# Mutating an antibody Fv against a rhodanese domain-containing protein

The surface this Fv covers on its target, a rhodanese domain-containing protein, is mostly loops, bordered by short stretches of helix and strand. It mixes prolines and histidines with polar, acidic and a few hydrophobic side chains.

Target sequence: MKTSNQLVDEAKSKIKEISIQDLKSKSSNPHIILIDIREPDEYQAGYIEHAVNMPRGVLEMRIHQHPSVLQHCDTLVALEALSQHEIYLICRSGGRSALAALSLQNMGFPHVFSIAGGMQAWQDANFPIVQ

Starting Fv: VH: QVQLVQSGAEVKKPGSSVKVSCKASGGSFTNSIFHWVRQAPGQGLEYLGYIVPTLNWRNYNEKFKGRVTITADKSTSTAYMELSSLRSEDTAVYYCARENYYGPGNTNNYWGQGTMVTVSS VL: DVVMTQSPLSLPVTLGQPASISCRSSQSLVSNVGIDYLYWFQQRPGQSPRRLIYKASELSSGVPDRFSGSGSGTDFTLKISRVEAEDVGVYYCMQSIQIPFTFGQGTKLEIK

The predicted pose of the binder on its target:
């Protein structure tokens, strides 16, 4: 049996993490995709501007419906278009996003990043949020 | 073919505002990033900001804080840049530029013909 | 803001000879996926700018292959293998790693 912490630690060894400072330097750049994988009530309480909410539980099934690729009716075409982007995943503390990053890599996404420390670290640093 | 056609030249007094239009034809208006760049006479290029119409994402160069507003109208395939509280230093040619937001391959880059804005008393 | 510094600012070249323009950034332009967000633009007299190079080395569609880009990190070079009369104009580098996007001062290429 593995604890959730052990599972997350294993995922972190296999995925790419970046800091909230790195994210802050690029969150206004229109060429990146930021997905907030928290539950809708967490997102509605405050989120990073330009983040799109896709809860962890449905991420893999709904990621091809990201607004940036909605013009594509074919799921594989939408996924391939989306995979051309740097995709940043943020949750509350960095656990869910590490697991999600591993899952997206297994789908074939080459440029997926988990935000270390999540929204908790972002808010602790007094970085901007919107409601 | 993709084209960007900008509104005509304007002469403005200090303290007034100007709104420059950039009408896009060809390609997908909503799959694009629209950038605004200016060039003072005899000077280099200076970035003002962007809009992504699909997502209504906007961001502006902090230098123009509070004076620049960038918008888009999907129904007319037109992007706009408005600069308020004009000064003589704002005399420049204002360009819109378009790139694809999505898709593989080289990013297409198209520029409007430019709009001369002259600010004089 | 990322400062972009070009050299030379004026470049007289004999027709048919090579030309080289340098661009240096105040910080690395390498993204988290190893791509350099560096562009080269050409502005012919009286015209709008035209993009020549994106991602430091990728040639834009319709740009002659006598143009090439190289470099990574903070140091970049635009080369023209054989200058033609139509190449007269001002050349700008631009970074797109962070807002505001910023340009070099420009390099004026002239036929001497």
């Amino acid at each position: 049996m593995k604890t959730s912490n052990q599972l997350v630690d294993e995922a972190k060894s296999k995925i790419k993490e970046i800091s909230i400072q790195d994210l802050k330097s690029k969150s206004s750049n229109p060429h990146i995709i930021l997905i907030d994988i928290r539950e809708p009530d967490e997102y509605q309480a405050g989120y990073i501007e330009h983040a799109v909410n896709m809860p962890r539980g449905v991420l893999e099934m709904r990621i091809h419906q990201h607004p940036s690729v909605l013009q594509h009716c074919d799921t594989l075409v939408a996924l391939e278009a989306l995979s051309q982007h740097e995709i940043y995943l943020i949750c509350r503390s960095g656990g869910r996003s590490a697991l999600a990053a591993l899952s997206l890599q297994n789908m074939g996404f080459p440029h997926v990043f988990s935000i270390a420390g999540g929204m908790q670290a972002w808010q602790d640093a007094n970085f901007p949020i919107v409601q | 073919q993709v084209q960007l056609v900008q509104s005509g030249a304007e002469v403005k007094k200090p303290g007034s505002s100007v709104k420059v239009s950039c009408k896009a034809s060809g390609g997908s208006f909503t799959n694009s990033i629209f950038h605004w760049v200016r060039q003072a006479p005899g000077q280099g290029l200076e970035y003002l900001g962007y809009i992504v119409p699909t997502l209504n994402w906007r961001n502006y160069n902090e230098k123009f804080k509070g004076r620049v507003t960038i918008t888009a109208d999907k129904s007319t395939s037109t992007a706009y840049m408005e600069l308020s509280s004009l000064r003589s230093e704002d005399t420049a040619v204002y360009y819109c530029a378009r790139e694809n937001y999505y898709g593989p391959g080289n990013t297409n880059n198209y520029w409007g013909q430019g709009t001369m804005v002259t600010v004089s008393s | 803001d990322v400062v972009m510094t070009q050299s030379p600012l004026s470049l007289p070249v004999t027709l048919g000879q090579p030309a080289s323009i340098s661009c240096r950034s105040s910080q690395s332009l390498v993204s988290n996926v190893g791509i350099d967000y560096l562009y080269w633009f050409q502005q012919r007299p009286g015209q709008s700018p035209r993009r020549l190079i994106y991602k430091a080395s990728e040639l834009s569609s319709g740009v002659p292959d006598r143009f090439s880009g190289s470099g990574s990190g903070t140091d970049f070079t635009l080369k023209i293998s054989r200058v033609e009369a139509e190449d007269v104009g001002v050349y700008y580098c631009m970074q797109s790693i962070q807002i505001p996007f910023t340009f070099g001062q420009g390099t004026k290429l002239e036929i001497k």

Every structure and binding verdict here comes from computation, not experiment. Binder residues carry HC (heavy chain) or LC (light chain), and unprefixed residues are the target's. Numbering is sequential along each chain.

## HC p.Leu55Tyr

With HC p.Leu55Tyr, the binder is predicted to bind less readily than the starting design. In CDR-H2, HC Leu55 rests against the target's Pro67. Tyrosine keeps that contact and adds a hydrogen bond to the Ser68 backbone, so the contacts don't explain the drop. The start remains the running best.

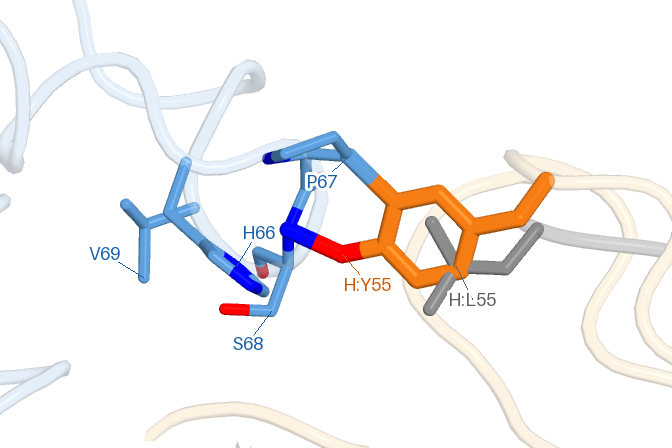
HC p.Leu55Tyr beside target Pro67 and Ser68, with the old side chain gray, the new one orange and target residues blue. The close-ups each come from a single predicted structure, whose polar contacts are dashed; the discussion ignores those that don't recur across predictions.

## HC p.Tyr50Val

For the HC p.Tyr50Val mutant, predicted binding deteriorates. HC Tyr50, also in CDR-H2, lies against Pro30 and hydrogen-bonds to the Ser28 backbone. Valine still touches Pro30 but has no hydroxyl. Other hydrogen bonds go too: HC Asn59 to Ser28, HC Tyr101 to Pro30 and LC Asn32 to Asp22. The shorter side chain may unsettle the wider interface, and tyrosine stays.

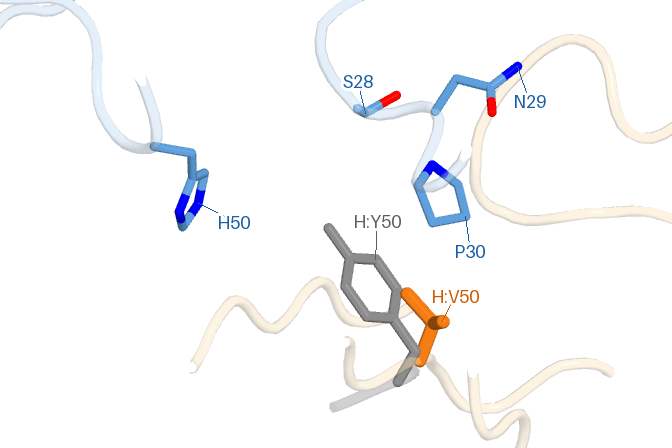
HC p.Tyr50Val with target Ser28, Asn29, Pro30 and His50.

## HC p.Leu55Phe/p.Glu99Thr

The modelled affinity of HC p.Leu55Phe/p.Glu99Thr, compared with that of the running best, is far lower. Beforehand, HC Leu55 meets Pro67, while HC Glu99 in CDR-H3 packs against and hydrogen-bonds to His31. The mutant cannot be placed reliably on the target. Threonine may be too short to reach the histidine, but neither mutation is tested alone. Both are dropped.

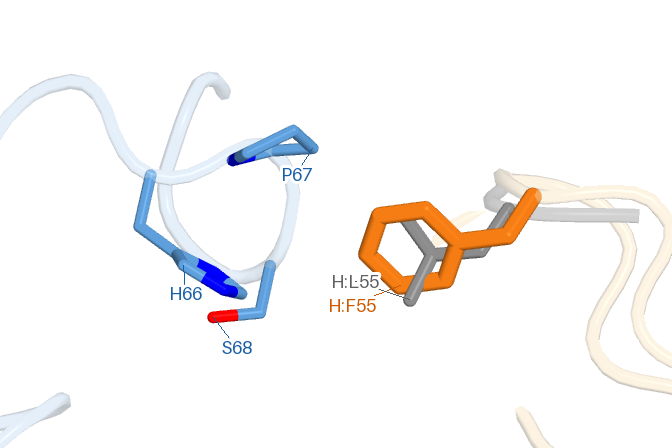
HC p.Leu55Phe with target His66, Pro67 and Ser68.

## HC p.Tyr50Ile / LC p.Val33Ile

Consider HC p.Tyr50Ile / LC p.Val33Ile, which is expected to leave binding about where it is. HC Ile50 keeps Pro30 and loses the Ser28 backbone bond. In CDR-L1, LC Ile33 retains Glu86 and His111 but leaves Phe113. The hydrogen bonds from HC Asn59 and HC Glu99 also disappear, perhaps offset by new packing from HC Trp57 and HC Pro104. Neither mutation is kept.

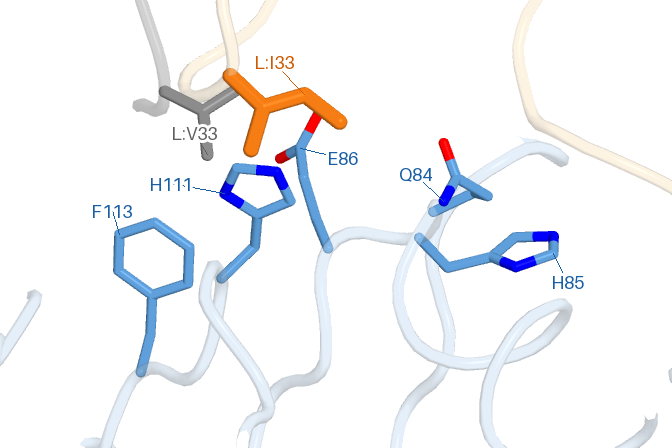
LC p.Val33Ile with target Glu86, His111 and Phe113.

## HC p.Pro104Met

Given HC p.Pro104Met, the binder is computed to bind much as before. This CDR-H3 position trades Gln84 for His85 and Glu86, and HC Tyr102 picks up His85. Hydrogen bonds from HC Asn31 to Gln71 and HC Tyr101 to Pro30 are lost, so the changes plausibly cancel. Proline stays.

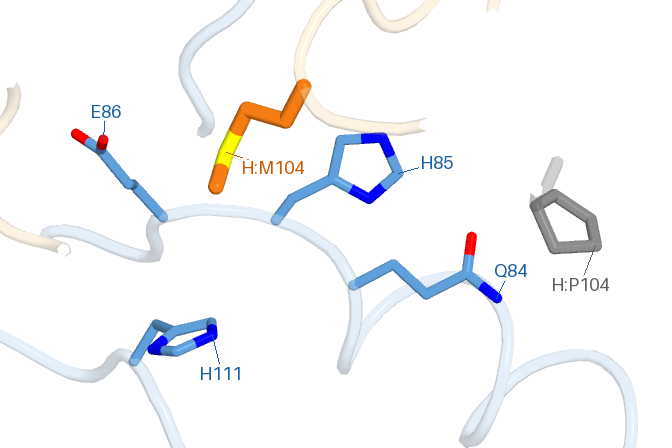
HC p.Pro104Met with target Gln84, His85 and Glu86, the old binder overlaid on the new pose.

## HC p.Asn59Asp / LC p.Asn32Ser

For the HC p.Asn59Asp / LC p.Asn32Ser mutant, binding is predicted to weaken. HC Asp59 preserves the hydrogen bond to Ser28. LC Ser32 still touches Phe113 but lacks the asparagine's bonds to Asp22 and Tyr88. Losing that longer, bridging amide looks the likelier cause, though the pair isn't separated. Both are discarded.

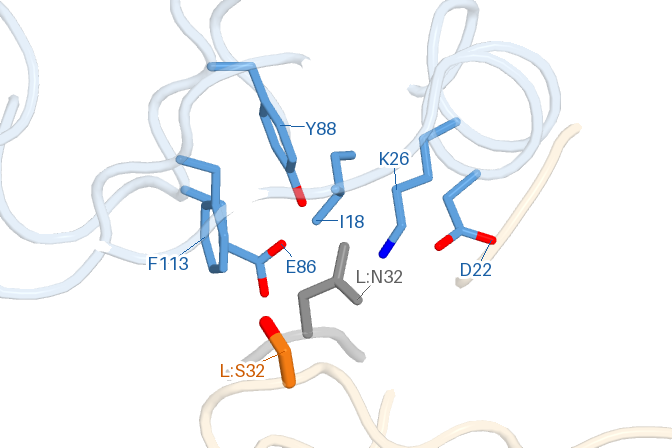
LC p.Asn32Ser with target Asp22, Tyr88 and Phe113.

## HC p.Ile33Leu/p.Thr54Asp/p.Glu99Ser/p.Tyr102Leu

Against the running best, the computed affinity of HC p.Ile33Leu/p.Thr54Asp/p.Glu99Ser/p.Tyr102Leu is much lower. Originally, HC Ile33 sits on Pro30, HC Thr54 grazes Pro67, HC Glu99 bonds to His31 and HC Tyr102 leans on Gln71. No trustworthy arrangement emerges for the mutant, which is set aside. Another large drop involving HC Glu99 casts suspicion on its replacement without proving it responsible.

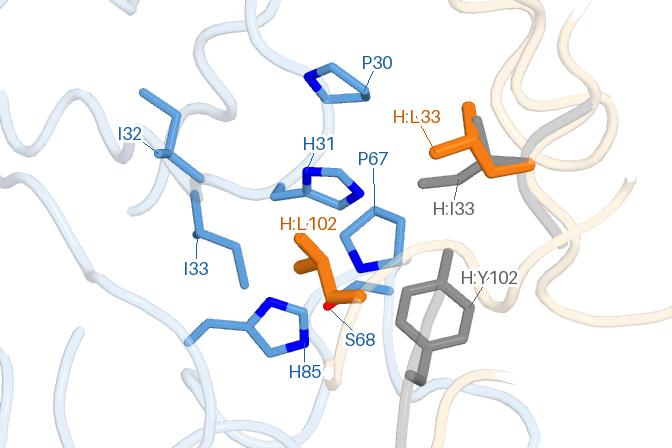
HC p.Ile33Leu/p.Tyr102Leu overlaid on the earlier design's pose, with target Pro30, His31, Ser68 and His85.

## HC p.Tyr101Arg

Consider HC p.Tyr101Arg, which is predicted to improve binding. HC Tyr101 packs against Pro30 and Ser68 and hydrogen-bonds to the Pro30 backbone. Arginine gives up the packing, keeps that bond and adds others to the Ile32 backbone and Ser68. Its long, donor-rich side chain seems to suit the loop's exposed carbonyls. This becomes the running best.

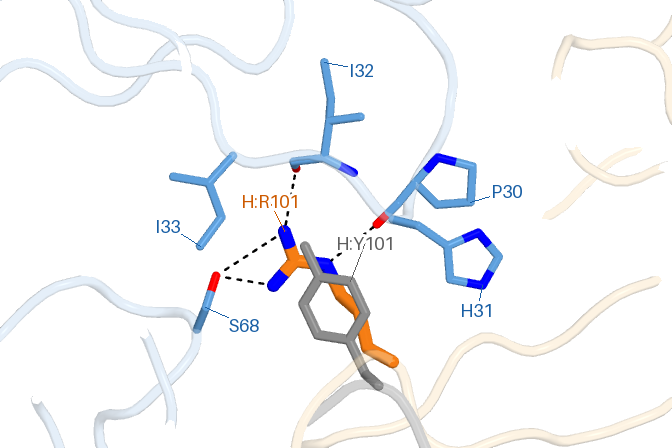
HC p.Tyr101Arg with target Pro30, Ile32 and Ser68.

## HC p.Trp57Arg / LC p.Val33Ser

Add HC p.Trp57Arg / LC p.Val33Ser, and the modelled binder now binds more readily. HC Trp57 lies against Pro30 and His50. Arginine keeps His50 and hydrogen-bonds to the backbone of Ser27, Asn29 and Ile32. LC Ser33 gives up valine's Phe113 contact but bonds to Glu86 through both backbone and hydroxyl.

Either polar match could explain the gain, which comes despite lost bonds from HC Arg101 to Pro30 and LC Tyr37 to Glu86. Both mutations join the running best.

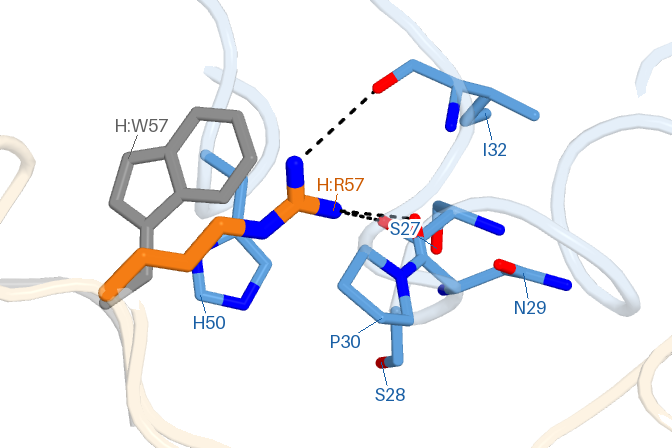
HC p.Trp57Arg with target Ser27, Asn29, Ile32 and His50.

## HC p.Arg57Phe/p.Arg101Leu

For the HC p.Arg57Phe/p.Arg101Leu mutant, predicted binding persists roughly unchanged. HC Phe57 holds His50 without the backbone bonds. HC Arg101 only brushes Ser68 and His85 in the running best, whereas leucine settles against Ser68. Either packing compensates or the HC Arg57 bonds matter less than they appear to. Both arginines stay.

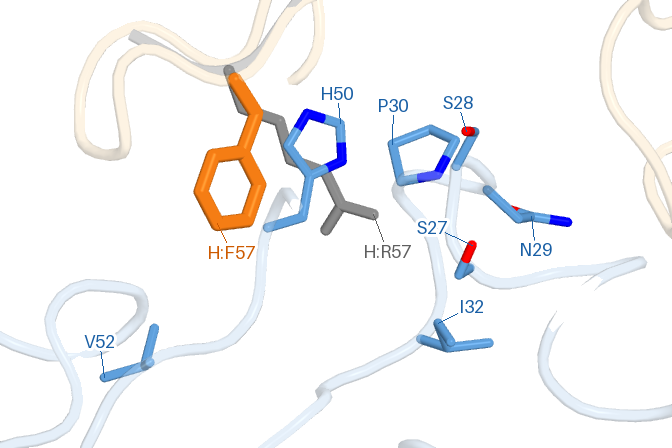
HC p.Arg57Phe with target Ser27, Asn29, Ile32 and His50.

## HC p.Arg101Asn/p.Tyr102Leu

Seemingly, HC p.Arg101Asn/p.Tyr102Leu has about the same computed affinity as the running best. HC Asn101 skims Ser68 and His85 just as arginine does. HC Leu102 loses tyrosine's contact with Ala81 and hardly reaches Gln84. Both positions appear tolerant in this background, and the running best stands.

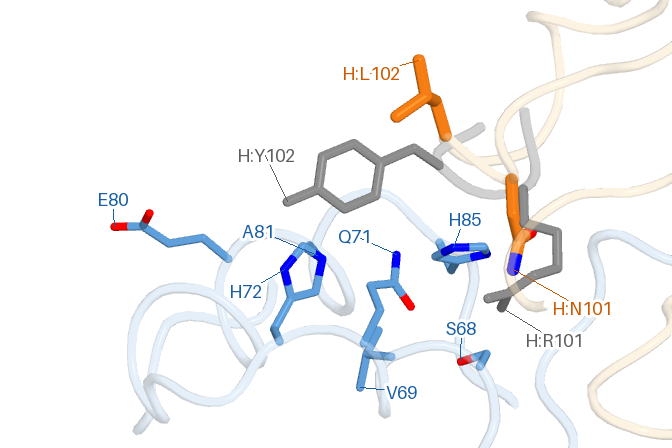
HC p.Arg101Asn/p.Tyr102Leu with target Ser68, Ala81 and His85.

## HC p.Asn31Asp

Consider HC p.Asn31Asp, which is expected to leave binding essentially alone. In CDR-H1, aspartate loses asparagine's packing against Gln71 but still hydrogen-bonds to it, plausibly because either side chain can accept a bond from the glutamine amide. The running best is unchanged.

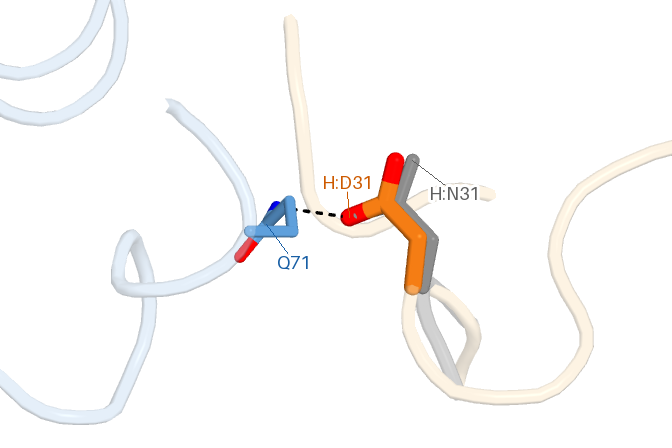
HC p.Asn31Asp with target Gln71.

## LC p.Ser31Gly/p.Tyr37Leu

Carrying LC p.Ser31Gly/p.Tyr37Leu, the binder is predicted to bind about as before. Glycine removes the hydrogen bond from LC Ser31 to Glu86, and leucine ends the marginal contact of LC Tyr37 with that residue. HC Gly103 gains a backbone bond to Gln84, while HC Asn31 loses its bond to Gln71. LC Ser33 may be enough to satisfy Glu86. Neither mutation is adopted.

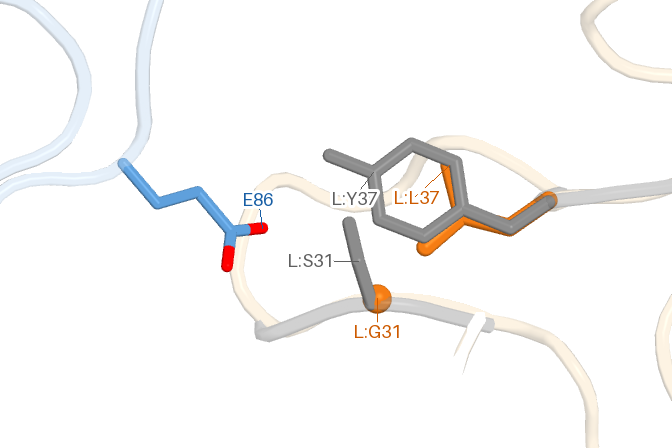
LC p.Ser31Gly/p.Tyr37Leu with target Glu86.

## HC p.Asn31Asp/p.Thr54Ile/p.Arg101Tyr/p.Gly103Arg

For the HC p.Asn31Asp/p.Thr54Ile/p.Arg101Tyr/p.Gly103Arg mutant, predicted binding improves. HC Ile54 packs against Gln71 where threonine has no stable contact, while HC Asp31 loses the hydrogen bond and merely grazes that glutamine. Replacing the loosely engaged arginine, HC Tyr101 rests on Ser68 and His85 and bonds to His31 through its own backbone. HC Arg103 only brushes His31, much as glycine does His85.

HC Ile33 and HC Pro104 also close in on His31, as LC Phe101 leaves it and Pro30. Better heavy-chain packing is a reasonable explanation, but no single mutation can take the credit. All four are kept.

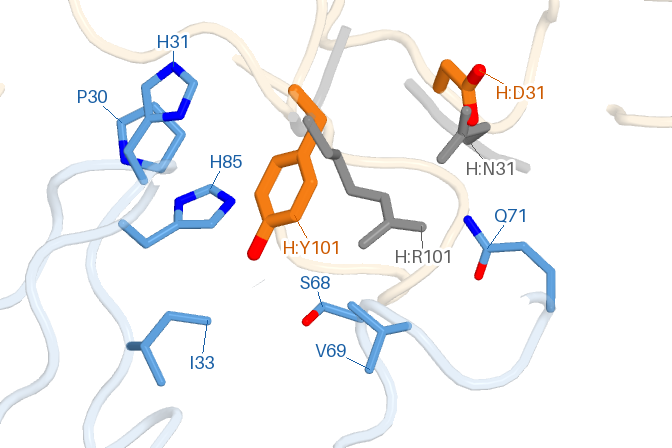
HC p.Asn31Asp/p.Arg101Tyr with target His31, Ser68, Gln71 and His85.

## The overall best design

That last mutant is the overall best, with far better predicted binding than the start. It carries HC p.Asn31Asp/p.Thr54Ile/p.Trp57Arg/p.Gly103Arg and LC p.Val33Ser, with HC Tyr101 restored, and its interface is confidently modelled.

Final Fv: VH: QVQLVQSGAEVKKPGSSVKVSCKASGGSFTDSIFHWVRQAPGQGLEYLGYIVPILNRRNYNEKFKGRVTITADKSTSTAYMELSSLRSEDTAVYYCARENYYRPGNTNNYWGQGTMVTVSS VL: DVVMTQSPLSLPVTLGQPASISCRSSQSLVSNSGIDYLYWFQQRPGQSPRRLIYKASELSSGVPDRFSGSGSGTDFTLKISRVEAEDVGVYYCMQSIQIPFTFGQGTKLEIK

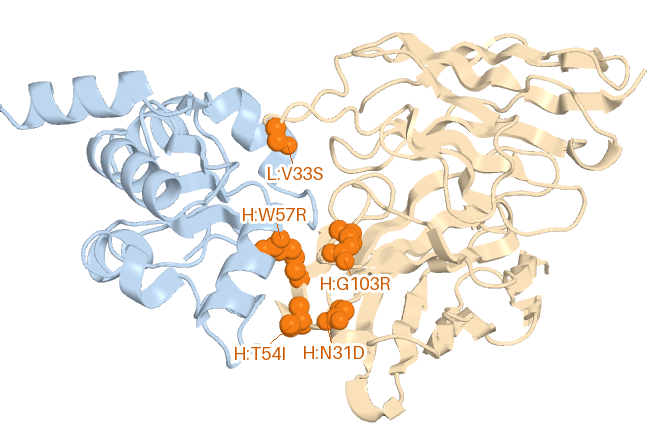
The whole final complex, target pale blue and binder pale orange, with side chains that differ from the start as orange spheres.

## What this target wants from a binder

The predictions favor a mix of packing and hydrogen bonds around the target loop from Ser28 to Ile32. HC Ile33 and HC Tyr50 cover Pro30, HC Asn59 bonds to Ser28, and acidic HC Glu99 pairs with His31. HC Arg57 reaches the loop's backbone, although phenylalanine is tolerated there alongside HC Leu101.

Around Pro67, Ser68, Gln71 and His85, they favor hydrophobic and aromatic side chains, namely HC Ile54, HC Leu55, HC Tyr101 and HC Tyr102. HC position 101 depends on context, since arginine beats tyrosine in the starting background. On the light chain they favor small polar groups, with LC Asn32 bridging Asp22 and Tyr88 and LC Ser33 engaging Glu86.

They argue against aromatics at HC position 55 and valine at HC position 50. On the weaker evidence of combined mutations, they also disfavor shortening HC Glu99 or LC Asn32.